# Reshaping an antibody interface with a Flavobacteriales HTH protein

The target was an HTH (helix-turn-helix) domain-containing protein from Flavobacteriales: MRIRTIQKLIDLITQENTGNAKKISVLLGISERMVYKYLQILKQDFNAPVVFCRKKNSYVYTEKGNLNLYWQKK

The starting binder was an antibody Fv: VH: QVQLVESGGGLVKPGGSLRLSCAASGFTFSSTYMSWVRQAPGKGLEWVGRIESKSKSYTTDYAAPVKGRFTFSRDDSKNTLYLQMSSLKTEDTALYYCTTRLVDPTDDEGLTYYWGQGTLVTVSS VL: DIQMTQSPSSLSASVGDRVTITCRASQSISSYLNWYQQKPGKAPKFLIYAADLLKGGVPSRFRGSGSGTDFTLTISSLQPEDFATYYCQQKYSSVWTFGQGTKVEIK

Numbering runs sequentially along each chain. Binder residues are marked VH or VL, and unmarked residues belong to the target.

The site ran from a helix bearing Gln40 and Lys43, through a loop at Asn47 and Pro49 and a strand at Val51 and Phe52, to the loop of Thr62, Glu63 and Lys64. All structures and binding effects here were model predictions, and experiments might show otherwise.

## 1. VH R101L

VH Arg101, in CDR-H3, hydrogen-bonded to Asn47, rested on Pro49 and formed a salt bridge with Glu63. Per the model, binding after R101L moved neither up nor down, and the starting Fv remained the current lead. Leucine kept only the Pro49 contact, suggesting that the polar bonds gave little net benefit.

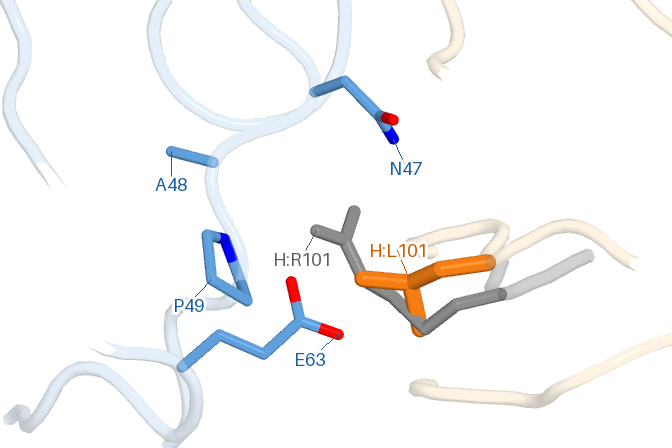
VH R101L, with the old side chain gray, the new one orange, and target Asn47, Ala48, Pro49 and Glu63 blue. These views use one predicted model apiece and draw its polar contacts as dashes; some don't hold up in repeat predictions, and the text doesn't count them.

## 2. VH P105S

VH Pro105, in CDR-H3, lay against Gln40 and Lys43. P105S was predicted to leave binding essentially unchanged from the current lead and was not kept. Serine touched the same residues, so proline's rigid ring seemed unnecessary.

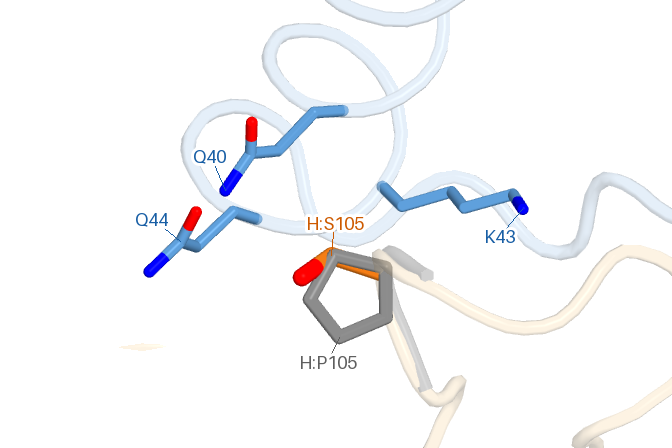
VH P105S beside target Gln40, Lys43 and Gln44.

## 3. VH P105T + VH D108Y

This design changed that proline together with VH Asp108, also in CDR-H3, which paired backbone to backbone with Phe52, packed against Phe52 and Tyr59, and hydrogen-bonded to Tyr59. Introducing both changes was predicted to lower binding sharply, and they were discarded.

The model could not place this binder reliably, so its contacts were unknown. A bulky tyrosine may have disturbed the strand pairing, but the branched threonine could also have distorted the loop.

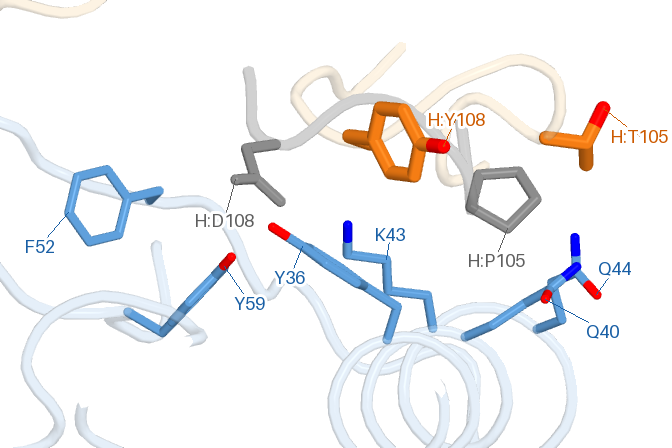
VH P105T + VH D108Y with target Tyr36, Gln40, Lys43, Gln44, Phe52 and Tyr59.

## 4. VH S55G

VH Ser55, in CDR-H2, had no lasting contact with the target. With S55G introduced, binding was expected to stay about the same, and the current lead stood. Glycine made no consistent contact either, and a new salt bridge between VH Asp108 and Lys43 brought no evident benefit.

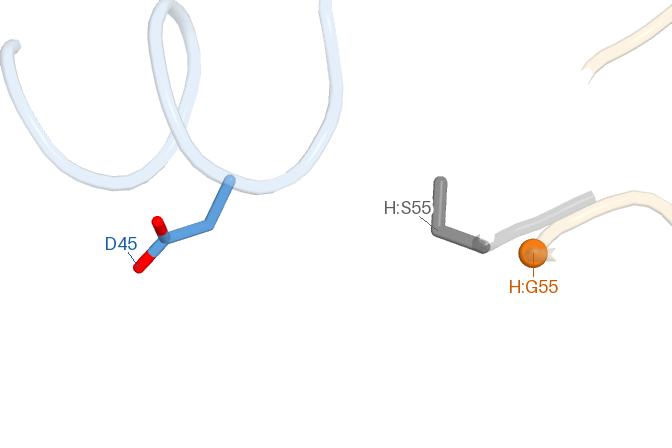
VH S55G near target Asp45.

## 5. VH E109R + VL Y92T

VH Glu109, in CDR-H3, formed a salt bridge with Arg54, while VL Tyr92, in CDR-L3, leaned on Lys64. Modelled binding moved upward after the two changes, and this design became the current lead.

The local contacts did not explain the gain: the new arginine sat near the like-charged Arg54, and threonine only grazed Lys64. Elsewhere, VH Arg101 gained packing against Glu63, and VL Ala50 against Thr62, so the interface may have settled differently. Neither change could be credited alone.

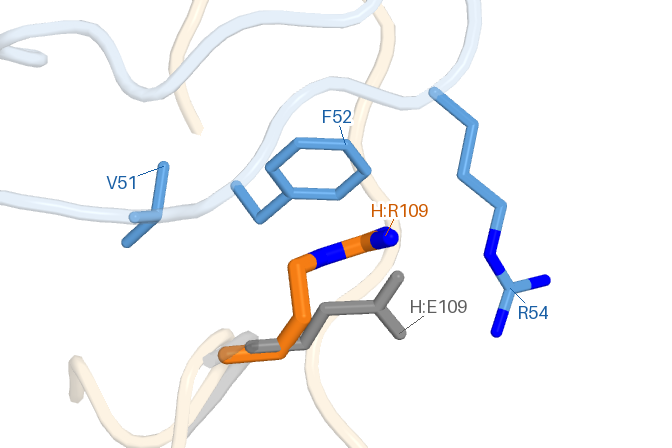
VH E109R with target Val51, Phe52 and Arg54.

## 6. VH D104Y

VH Asp104, in CDR-H3, just brushed Lys43. Against the current lead, D104Y was predicted to give a poorer binder and was dropped. Tyrosine made the same faint contact, leaving the loss unexplained. A negative charge near Lys43 may have helped, or the large ring may have altered the loop's shape.

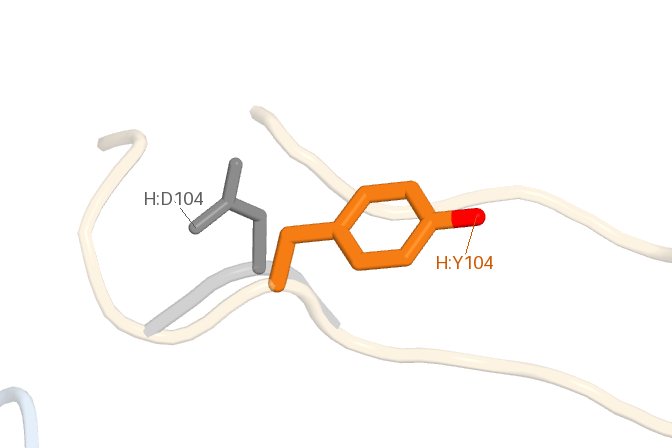
VH D104Y, with no target residue close enough to be drawn.

## 7. VH S31T

VH Ser31, in CDR-H1, scarcely reached Asn47. Introducing S31T was predicted to leave binding intact, and serine was retained. Threonine skimmed Gln44 and Asn47, while VH Thr32 lost its hydrogen bond to Asn47. The added methyl group probably lay too far out to matter.

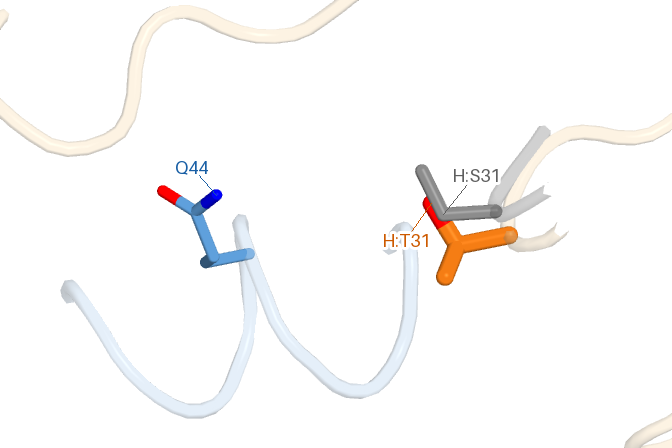
VH S31T near target Gln44.

## 8. VL K91L

VL Lys91, in CDR-L3, packed against Glu63, formed a salt bridge with it and shared a backbone hydrogen bond with Lys64. With K91L introduced, binding was expected to improve, and the change joined the current lead.

Leucine gave up the salt bridge but kept the packing and backbone bond, and VH Arg109 no longer sat close to Arg54. Glu63 already had polar partners in VH Tyr33, VH Arg101 and VH Tyr113, so stripping water from a lysine may have cost more than its salt bridge repaid.

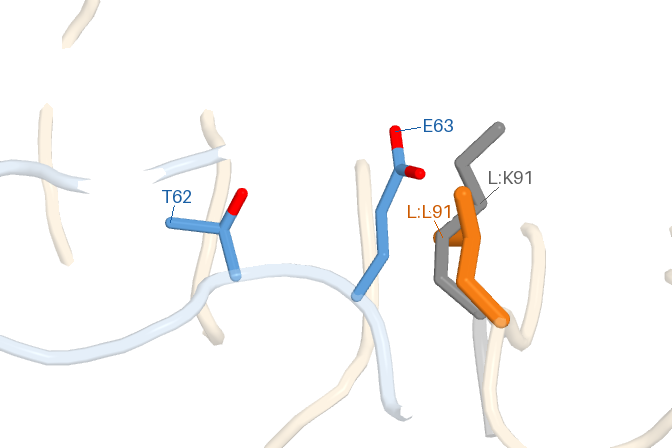
VL K91L with target Thr62 and Glu63.

## 9. VH T32I + VH D107S

VH Thr32, in CDR-H1, now touched Asn47 only lightly, and VH Asp107, in CDR-H3, hydrogen-bonded to Lys43 through its backbone. Per the model, binding after both changes held level, and neither was kept. Isoleucine packed against Asn47 as VH Arg101 lost its own packing there, perhaps an even trade. Serine preserved the backbone bond, which did not require an acidic side chain.

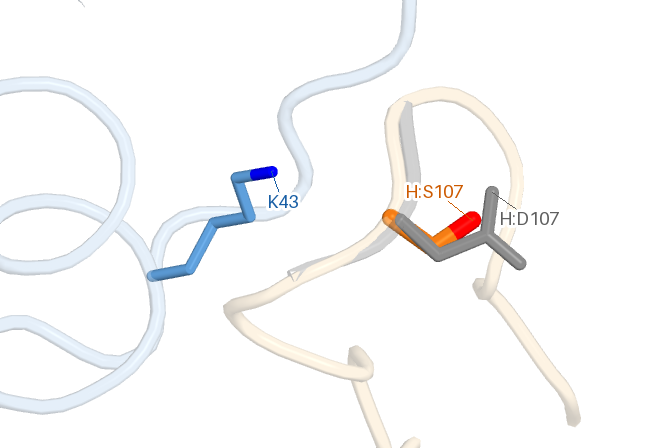
VH D107S beside target Lys43.

## 10. VL T92Y

In the current lead, VL Thr92 rested against Lys64. T92Y, restoring the original residue, was predicted to make a better binder and was carried forward.

Tyrosine also packed against Lys64, and its broad ring probably covered the lysine's hydrocarbon stem more fully. This suggested that VH E109R had driven the gain in design 5, although VL K91L had since altered the surroundings.

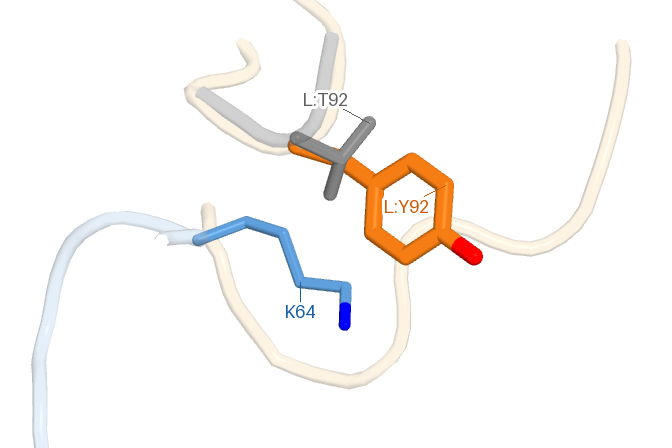
VL T92Y beside target Lys64.

## 11. VH S31L

VH Ser31 still made only glancing contact with Asn47. Introducing S31L left computed binding about where it was, so the current lead stayed. Leucine brushed Gln44, Asp45 and Asn47, apparently finding no pocket to fill, and the hydrogen bond from VH Thr32 to Asn47, present again in the current lead, was lost.

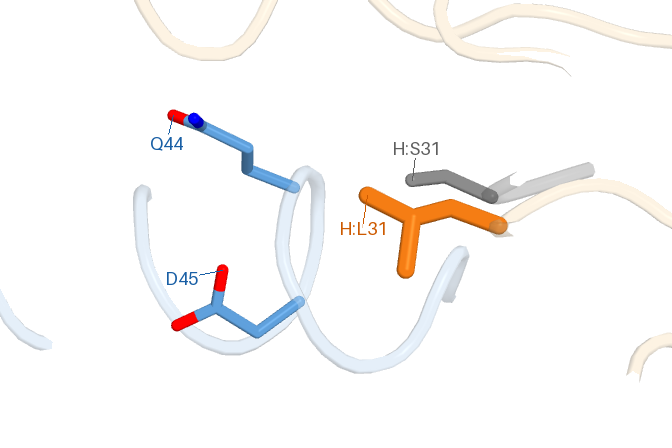
VH S31L near target Gln44 and Asp45.

## 12. VH S31T

The same serine, at the fringe of Asn47, was changed to threonine again, now with VL Leu91 and VL Tyr92 present. Binding was expected to stay about the same, and the change was not adopted. The light contacts with Gln44 and Asn47 recurred, as did the loss of the VH Thr32 hydrogen bond, which therefore looked dispensable.

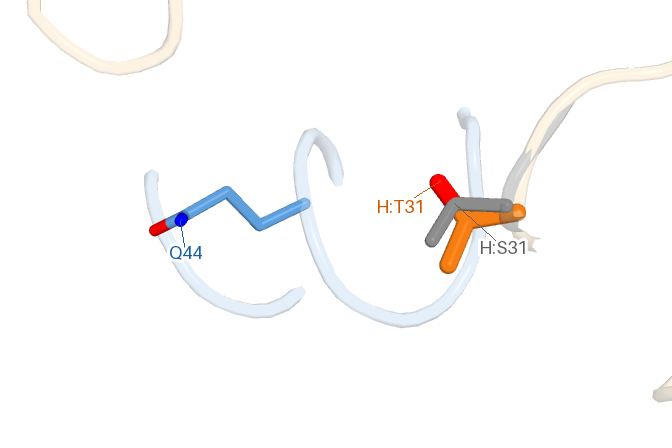
VH S31T alongside target Gln44.

## 13. VL Y32D + VL D52N

VL Tyr32, in CDR-L1, lay across Thr62, Glu63 and Lys64, and VL Asp52, in CDR-L2, formed a salt bridge with Lys55. Modelled binding after these changes fell far below that of the current lead, and both were rejected.

Aspartate touched only Thr62, and asparagine found no stable partner. VL Tyr49, VL Leu53 and VL Tyr92 also lost their packing against Thr62, Cys53 and Lys64, respectively. Removing the ring, placing an acid near Glu63 or breaking the salt bridge could each have loosened the VL side.

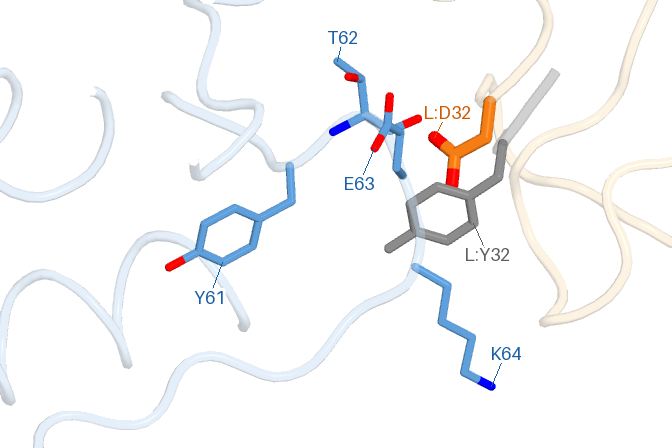
VL Y32D with target Tyr61, Thr62, Glu63 and Lys64.

## 14. VH D108F + VH Y113R

VH Asp108 held Phe52 and Tyr59, while VH Tyr113, also in CDR-H3, hydrogen-bonded to Glu63. Against the current lead, this pair was predicted to give a far poorer binder and was set aside.

Arginine formed a salt bridge with Glu63. Phenylalanine left Phe52 and Tyr59, instead meeting Tyr36 and bonding to Lys43 through its backbone, and VH Pro105 lost contact with Gln40 and Gln44. As in design 3, an aromatic residue at VH 108 may have displaced the loop, though neither design isolated it.

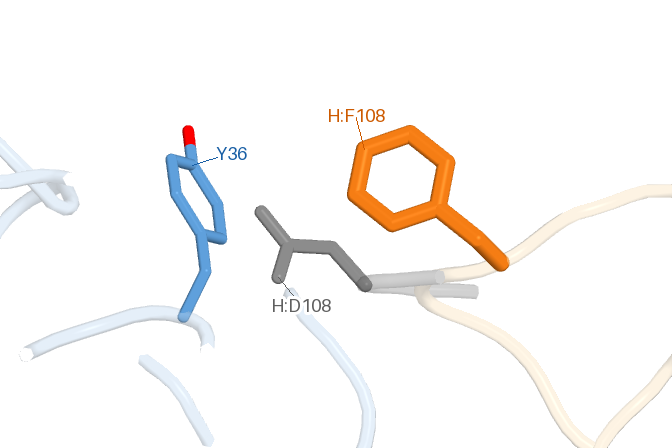
VH D108F near target Tyr36, with the old binder laid onto the new pose.

## 15. VH S55L + VL Y92E

VH Ser55 now grazed Gln72, and VL Tyr92 lay along Lys64. Introducing both changes was predicted to leave binding much the same, and neither was retained. Leucine reached Phe46, while glutamate kept the Lys64 packing and added a salt bridge. These gains may have offset the missing ring and the contacts lost by VH Thr32 and VH Pro105.

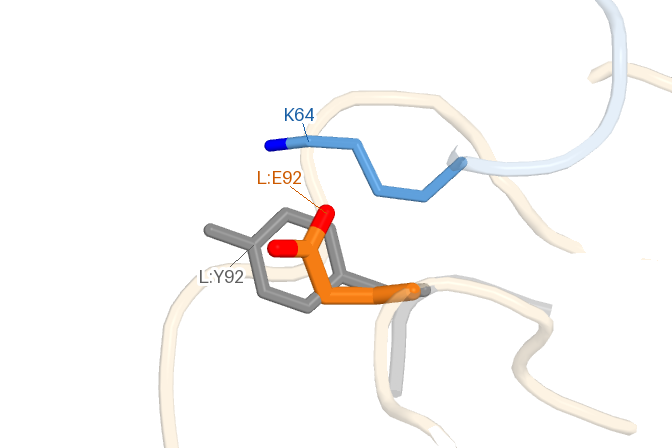
VL Y92E beside target Lys64.

## 16. VH D104E

VH Asp104 remained in faint contact with Lys43. With D104E introduced, binding was expected to hold steady, and the current lead was kept. Glutamate touched Lys43 just as lightly. Set beside design 6, this suggested that the position favored a negative charge or poorly accommodated a ring.

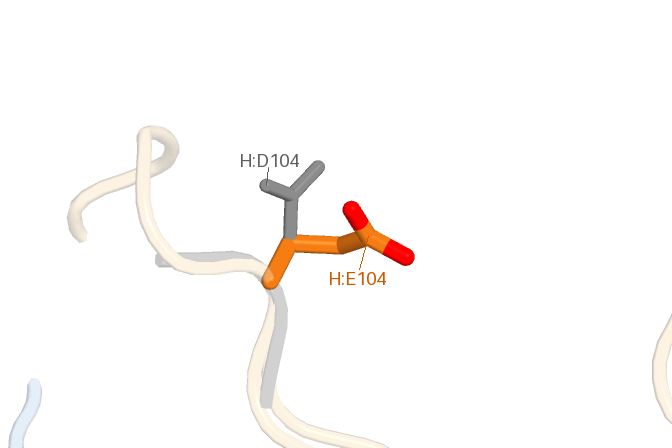
VH D104E, with no target residue near enough to appear.

## The final design

The best design, from step 10, carried VH E109R + VL K91L and was predicted to bind far better than the start, with a confidently modelled interface: VH: QVQLVESGGGLVKPGGSLRLSCAASGFTFSSTYMSWVRQAPGKGLEWVGRIESKSKSYTTDYAAPVKGRFTFSRDDSKNTLYLQMSSLKTEDTALYYCTTRLVDPTDDRGLTYYWGQGTLVTVSS VL: DIQMTQSPSSLSASVGDRVTITCRASQSISSYLNWYQQKPGKAPKFLIYAADLLKGGVPSRFRGSGSGTDFTLTISSLQPEDFATYYCQQLYSSVWTFGQGTKVEIK

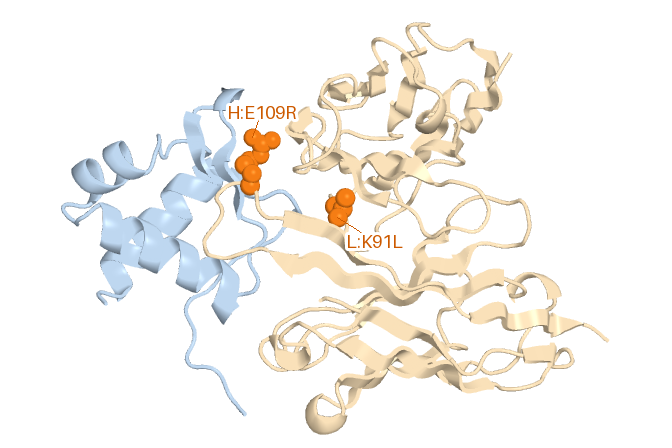
The final complex, with the target pale blue, the binder pale orange and the changed side chains, VH Arg109 and VL Leu91, as orange spheres.

## What this target wants from a binder

The predictions favored a close grip on the Thr62 to Lys64 loop: tyrosines at VL 32 and VL 92, leucine rather than lysine at VL 91, and VL Trp96, VH Tyr33 and VH Tyr113 around Glu63. Along the neighboring strand, they favored the small, polar VH Asp108 at Phe52 and Tyr59, the hydrophobic VH Leu111 over Pro49 and Val51, and the acidic VL Asp52 near Lys55, although none of these was changed alone. Arginine at VH 109 and an acid at VH 104 also appeared helpful, for reasons the contacts did not reveal.

VH 31, VH 55, VH 101 and VH 105 accepted single changes without predicted gain. The predictions argued against tyrosine at VH 104, threonine at VL 92 and, from paired changes only, aromatics at VH 108 or losing VL Tyr32 together with VL Asp52. Overall, preserved packing and backbone pairing tracked predicted binding better than salt bridges did.